# A nanobody against a halobacterial HAD-superfamily hydrolase

The starting design was a 116-residue nanobody (VHH) that lay with its CDR1 and CDR3 loops against a HAD-superfamily hydrolase (subfamily IA, variant 1) from Halobacteria.

Target sequence, possibly one domain of the protein: MIDDVSAVVYDLDGTLVNLVVNWKQVARDVADVLSDHGVDASGADLWAMLDLADEANARGAVESVIGDHECLGARRSKRLPHADELLRRDVPVGVCSLNCEASCHVSLETHGLADAVDAVVGRDSVPTRKPDPEPLRATLRTLGIDGPALFIGDSPRDELTAERAGVAFEYV

Starting nanobody: QVQLQESGGGLVQPGGSLRLSCAASGDVFIIDEIGWYRQSPGKQRELVATITTGGTTEHVYSVKGRFTISRENAKNAWYLQMNSLKPEDTGVYYCHADGFNTGHSWGQGTQVTVSS

The predicted pose of the binder on its target:
Amino acid sequence: MIDDVSAVVYDLDGTLVNLVVNWKQVARDVADVLSDHGVDASGADLWAMLDLADEANARGAVESVIGDHECLGARRSKRLPHADELLRRDVPVGVCSLNCEASCHVSLETHGLADAVDAVVGRDSVPTRKPDPEPLRATLRTLGIDGPALFIGDSPRDELTAERAGVAFEYV
Amino acid sequence: QVQLQESGGGLVQPGGSLRLSCAASGDVFIIDEIGWYRQSPGKQRELVATITTGGTTEHVYSVKGRFTISRENAKNAWYLQMNSLKPEDTGVYYCHADGFNTGHSWGQGTQVTVSS
């Protein structure tokens, strides 16, 4: 049990909410954008499609497509029990997510959490992504915290992020 | 959503072998990494091995040379071949899928018991 921390950071999807996104449709829409730029994305996963988009100077178009889906999914999202735990925290709270920043804000607004969250870092907020420690470090910097912090998430990628950042981690 | 189902656990004697299977269904195309984890009685869940969609594998030191993670190309299935089993390998083994926003990609677990 991890107590006496100066800040708590939460992952979003799978931790505070379940986003409702049709990822099959996302992949089809992204593939269409890449095809318009002369890129065949057959067999690629979505992270690979983002890399292909960078190479083809199509990153902005692809991110716009993914982000629109994520924001729609955020409006439809389901609240999870840790959202209530978040509201009971008496220290600064942040969100550090692989979802785009806009969808994080939409999720938090949808479920009445926005006023309780002091920092949000999404996929597009910093140049690197989890399990790189920088997104979590950026979240903590925005919170302005000079003490021990706790990262709460639902995946080993989040755990590895916390380990690399020197931050305590707890599974949901 | 991705759904995972483990199978292949059981009771074996020390030195024996088991092959665990993890079958994925649903939005499997968003998976970029699969991992096997285990939880021994009284301990926290720990990583055993991972494999990326590109085929890169990693194994923790305690299982290196004894366990092999793999993927069957024609299926959405992953395996953990466990050889030279020891009593300390006893635990519940979980499959985990990581990928683009997959937040709830744990299986229910399969029990492995290595009798002393």

Residues are numbered sequentially along each chain, not by an antibody scheme. Every structure and every gain, loss or tie in binding described here was computed, not measured.

In CDR1, the binder's F29 rested on the target's helical W23, K24 and A27, and I30 also touched W23. In CDR3, F100 sat among the target's W23, L46, W47, L50, I66 and R123, while N101 lay against W23 and hydrogen-bonded to E70. The binder's D32 and D98 both formed salt bridges with the target's R157, and T53 in CDR2 hydrogen-bonded to the target's D45. Finally, the binder's Y37, H96 and W106 gathered around the target's P156.

## F100→S

According to the structural model, F100→S greatly decreased binding compared with the starting design. The CDR3 phenylalanine had occupied a largely nonpolar pocket lined by the target's W23, L46, W47, L50 and I66. With serine, the binder could not be placed reliably, so there were no new contacts to interpret. A small polar side chain probably left the pocket unfilled. F100 was kept.

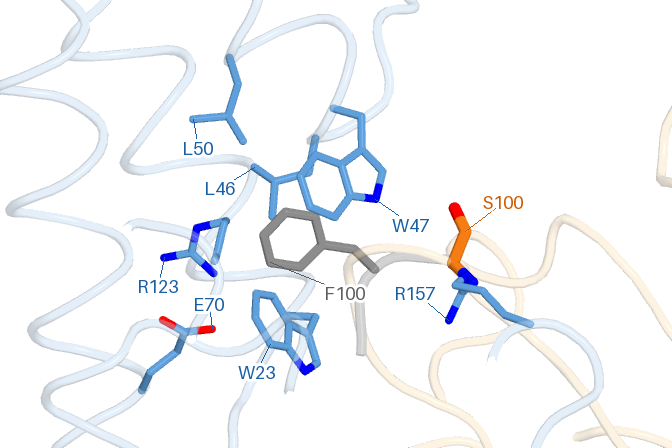
F100→S near the target's W23, L46, W47 and L50, with the old side chain in gray, the new one in orange and target residues in blue. Only one of the repeated predictions is pictured each time, with dashes for its possible hydrogen bonds; only those that persist from model to model count as bonds in the text.

## D32→E

Predicted binding strength for the D32→E variant seemed about level with the starting design. The longer CDR1 side chain gave up its salt bridge with the target's R157 and instead lay against D45 and W47, hydrogen-bonding to the tryptophan. Elsewhere, the binder's N101 reached the target's N99, and its H104 bonded to D154. These gains may have been cancelled by the lost bridge and by placing one negative charge beside another at D45. The mutation was not carried forward.

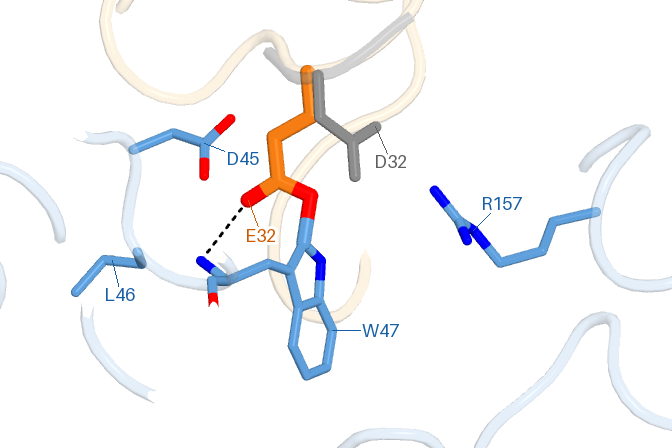
D32→E with the target's D45, L46, W47 and R157.

## F29→G

With F29→G present, the binder's hold on the target was expected to loosen. Glycine removed the CDR1 ring that had covered the target's W23, K24 and A27, and the model found no dependable arrangement for the complex. The lost nonpolar contact is a likely cause, although glycine may also have made the loop more flexible. The starting design remained the best so far.

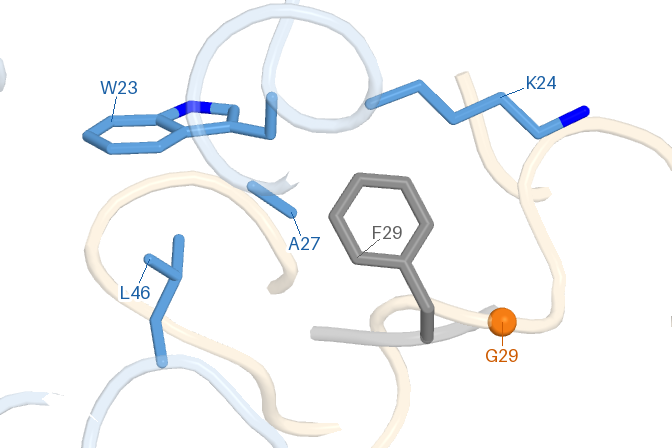
F29→G with the target's W23, K24, A27 and L46.

## G103→K

Per the model, binding after G103→K moved sharply upward relative to the starting design. The CDR3 glycine had made no lasting contact, whereas lysine reached the target's loop residue D13 and formed a salt bridge. The binder also gained a bridge from its D27 to the target's K24, packing of T102 against the target's L98, and a hydrogen bond from H104 to the backbone of D154. Its D98 lost the bridge to R157.

The simplest reading is that an unused position now supplied a positive partner for an acidic part of the target. This variant became the best design so far.

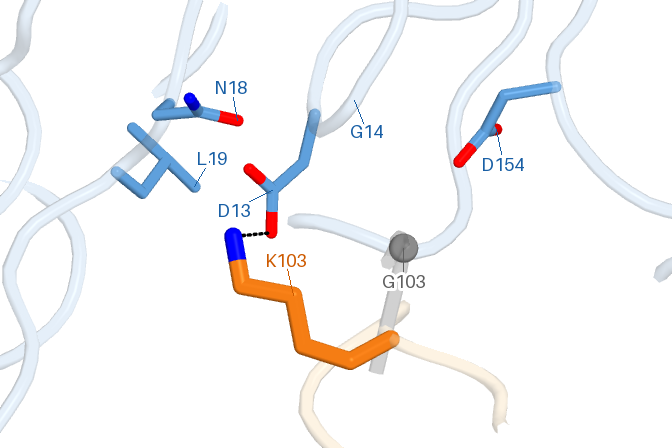
G103→K with the target's D13, L19 and D154.

## N101→S

Consider N101→S. Relative to the best design so far, predicted affinity was neither appreciably raised nor lowered. The CDR3 asparagine had rested against the target's W23, and serine preserved that contact while adding a hydrogen bond to it. The binder's F29 and K103 gained bonds to the backbones of the target's L46 and L19, respectively, and the bridge from D98 to R157 returned.

Either small polar residue apparently suited this position, and the additional bonds brought no clear benefit. N101 stayed.

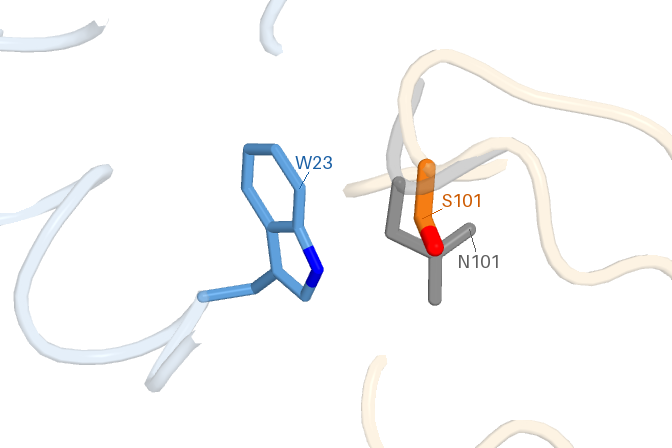
N101→S beside the target's W23.

## F100→V

When binding was computed for F100→V, the variant bound much less strongly than the best design so far. Valine still touched the target's W23 and L46, but no longer reached W47, L50, I66 or R123. New polar links from the binder's D98 to R157 and from H104 to D154 did not compensate. Valine is nonpolar but short, which suggests that the pocket needed reach as well as hydrophobicity. The mutation was dropped.

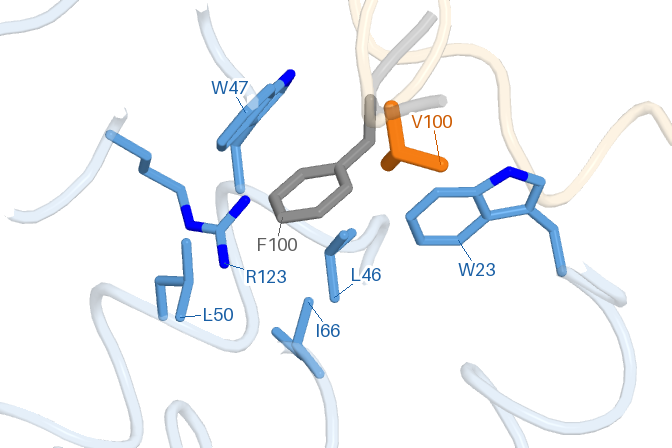
F100→V with the target's W23, L46, W47, L50, I66 and R123.

## F100→L

According to the structural model, F100→L greatly decreased binding relative to the best design so far. Leucine contacted the target's W23, L46, W47 and L98, but missed L50, I66 and R123, and the binder shifted on the target. Its F29 left K24 for D45 and L46, while G99 and T102 lost their hydrogen bonds to the target's R157 and D13.

Even a fairly large aliphatic side chain seemed unable to stand in for the flat aromatic ring. F100 was retained.

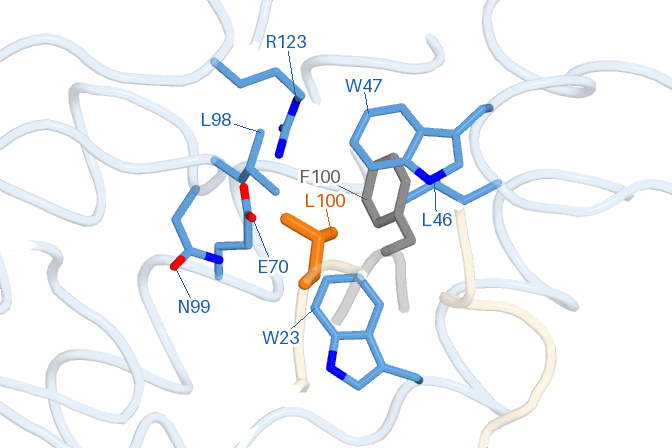
F100→L with the target's W23, L46, W47, L98 and R123.

## F29→N

Predicted binding strength for the F29→N variant seemed lower than for the best design so far. Asparagine kept contact with the target's A27 but lost W23 and K24. A backbone-to-backbone hydrogen bond with the target's L46 appeared, as did the binder's D98 bridge to R157. A small amide was probably a poor cover for the tryptophan ring and the hydrocarbon part of the lysine. The mutation was not kept.

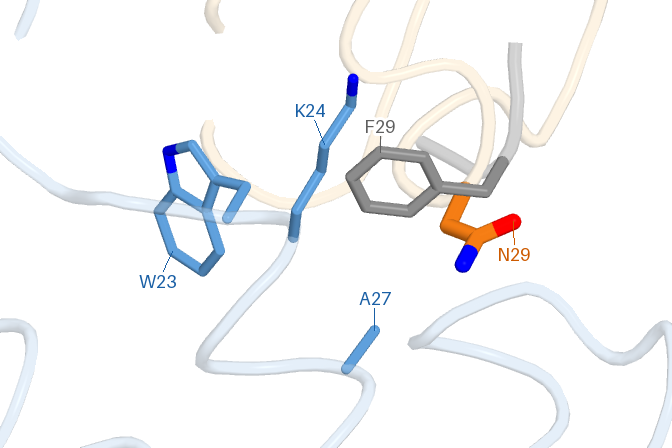
F29→N with the target's W23, K24 and A27.

## F29→V

With F29→V present, the binder's grip was expected to be looser than in the best design so far. Like asparagine, valine touched the target's A27 and bonded through its backbone to L46, but left W23 and K24 behind. The binder's D98 again bridged to R157. Since polar and nonpolar replacements fared alike, the shared problem was probably insufficient size. F29 stayed.

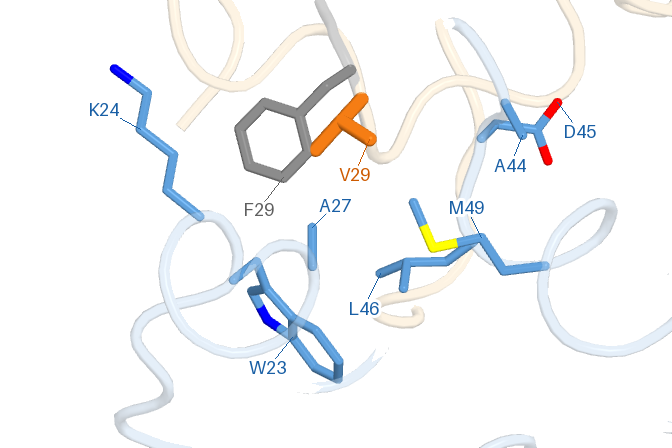
F29→V with the target's W23, K24, A27 and L46.

## D27→A + F29→L + F100→Y

Per the model, binding after D27→A + F29→L + F100→Y moved sharply downward from the best design so far. In CDR1, alanine could not maintain the salt bridge with the target's K24 and only grazed that helix. Leucine abandoned the target's W23, K24 and A27 for D45 and the backbone of L46. In CDR3, tyrosine preserved the phenylalanine's pocket contacts and added a hydrogen bond to the target's R123.

Elsewhere, the binder's D32 lost a hydrogen bond to W47 and T53 left D45, while I30, D98 and N101 gained polar contacts. The losses around CDR1 offer a plausible explanation, but no single mutation could be blamed. None was carried forward from this variant.

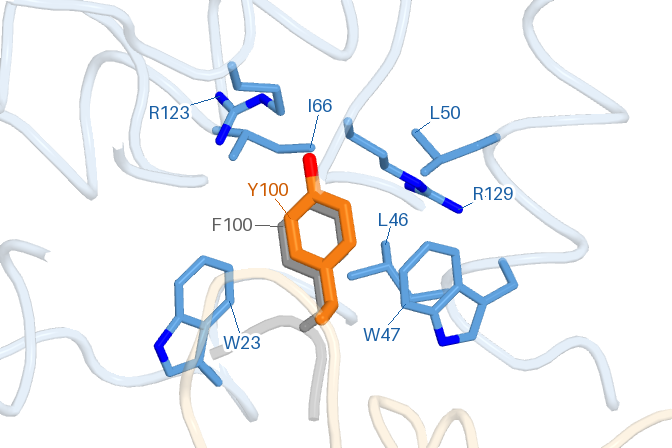
F100→Y with the target's W23, L46, W47, L50, I66 and R123.

## T53→R + F100→Y + N101→S

Consider T53→R + F100→Y + N101→S. Relative to the best design so far, predicted affinity was raised. In CDR2, arginine replaced threonine's hydrogen bond to the target's D45 with a salt bridge and also lay against W47. Tyrosine retained the nonpolar pocket contacts, though not R123. Serine stayed against W23, hydrogen-bonded to the target's E70 and N99, and bonded through its backbone to R157.

CDR1 also adjusted. F29 and I30 gained backbone bonds to the target's L46 and W47, while I30 left W23 and D32 lost its links to W47 and R157. Arginine suited the acidic D45 chemically, but the improvement belonged to the combination. All three mutations were carried into the new best design so far.

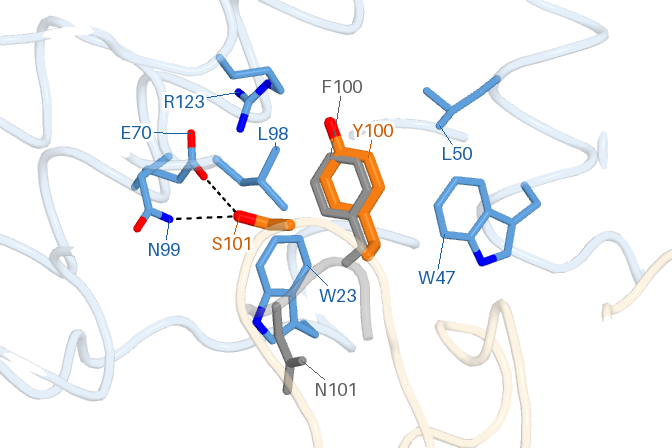
F100→Y + N101→S with the target's W23, W47, L50, E70, N99 and R123.

## Y100→H

When binding was computed for Y100→H, the variant bound much less strongly than the best design so far. Tyrosine had filled the space among the target's W23, L46, W47, L50 and I66, whereas histidine yielded no trustworthy placement of the binder. Histidine is aromatic too, but its ring is smaller and more polar, so aromaticity alone was apparently insufficient. Y100 was kept.

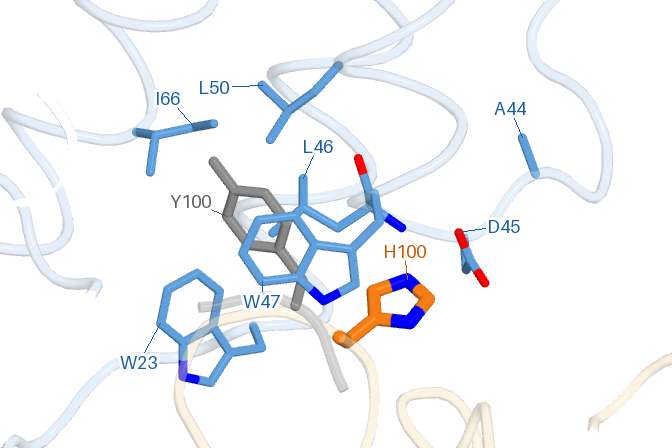
Y100→H with the target's W23, L46, W47, L50 and I66.

## T102→D

According to the structural model, T102→D increased binding over the best design so far. The CDR3 threonine had hydrogen-bonded to the target's D13 and rested against D13 and L98. Aspartate kept the L98 contact, hydrogen-bonded to that residue's backbone and to the strand residue S97, and formed a salt bridge with the target's K130. The binder's S101 lost its backbone bond to R157.

The new carboxylate also lay near the target's acidic D11 and D158. Its hydrogen bonds and lysine partner presumably outweighed that repulsion. This variant became the best design so far.

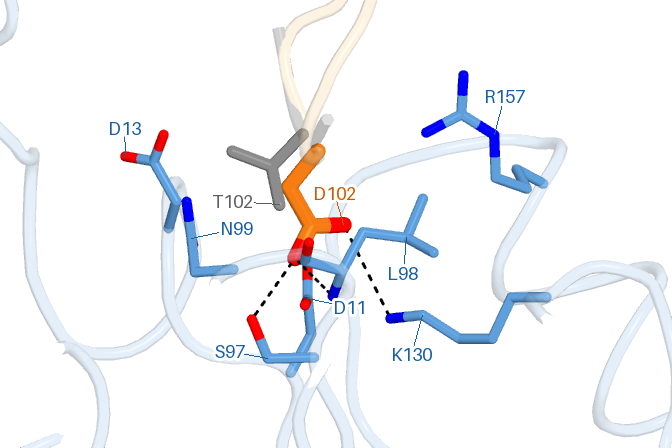
T102→D with the target's D11, D13, S97, L98 and K130.

## R53→S

Predicted binding strength for the R53→S variant seemed lower than for the best design so far. Serine scarcely reached the target's D45 and W47, losing arginine's salt bridge and packing. Added contacts from the binder's S101 to N99 and from K103 to D13 did not make up the difference. This single mutation supported a role for arginine's length and charge, although it did not compare arginine directly with the original threonine. R53 stayed.

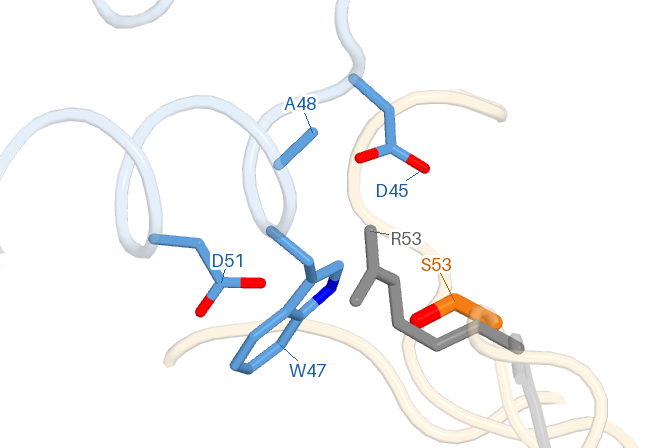
R53→S with the target's D45, W47, A48 and D51.

## D102→L

With D102→L present, the binder's hold was expected to loosen greatly relative to the best design so far. Leucine lost the polar links to the target's S97, L98 and K130 and lay against W23, E70 and N99 instead. The binder's Y100 also lost contacts it had by then formed with R123, and D98 no longer packed against R157.

Removing the nearby like charges therefore brought no net benefit. The site seemed to favor a hydrogen-bonding side chain, as both threonine and aspartate were. D102 was retained.

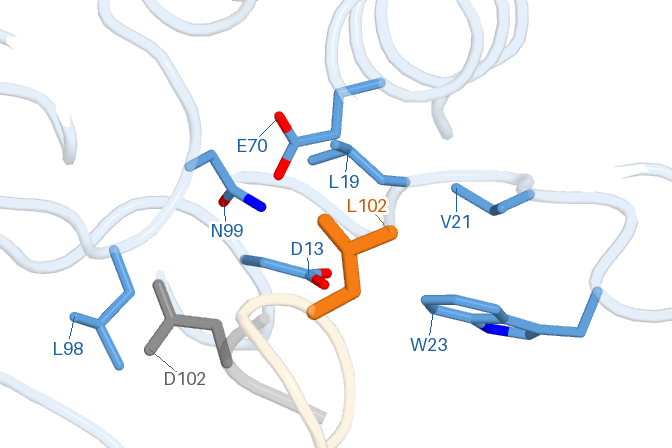
D102→L with the target's D13, W23, E70, L98 and N99.

## The best design overall

The best design carried T53→R + F100→Y + N101→S + T102→D + G103→K. It was predicted to bind far more strongly than the starting nanobody, and its interface was modelled with confidence.

Final sequence: QVQLQESGGGLVQPGGSLRLSCAASGDVFIIDEIGWYRQSPGKQRELVATITRGGTTEHVYSVKGRFTISRENAKNAWYLQMNSLKPEDTGVYYCHADGYSDKHSWGQGTQVTVSS

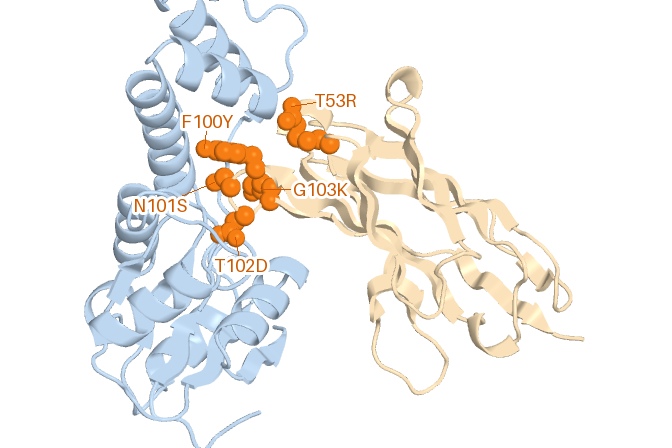
The whole final complex, with the target in pale blue, the binder in pale orange and side chains that differ from the start as orange spheres.

## What this target wants from a binder

The predictions favored large aromatic side chains at two binder positions. Position 100 needed phenylalanine or tyrosine in the pocket formed by the target's W23, L46, W47, L50 and I66, though tyrosine was never tested alone. Position 29 did best with phenylalanine across the target's W23, K24 and A27.

Around these, the predictions favored well-placed charges: the binder's K103 against the target's D13, R53 against D45, and D102 against K130 with support from S97 and the L98 backbone. Position 101 accepted asparagine or serine, and position 32 either acidic residue. The binder's Y37, H96 and W106 still surrounded the target's P156 in the final design, but their importance was not tested.

The changes to avoid, by these predictions, were smaller or aliphatic residues and histidine at position 100, small residues at 29, serine at 53 and leucine at 102. Extra hydrogen bonds or salt bridges elsewhere did not rescue the modelled binding of variants that had lost their aromatic packing.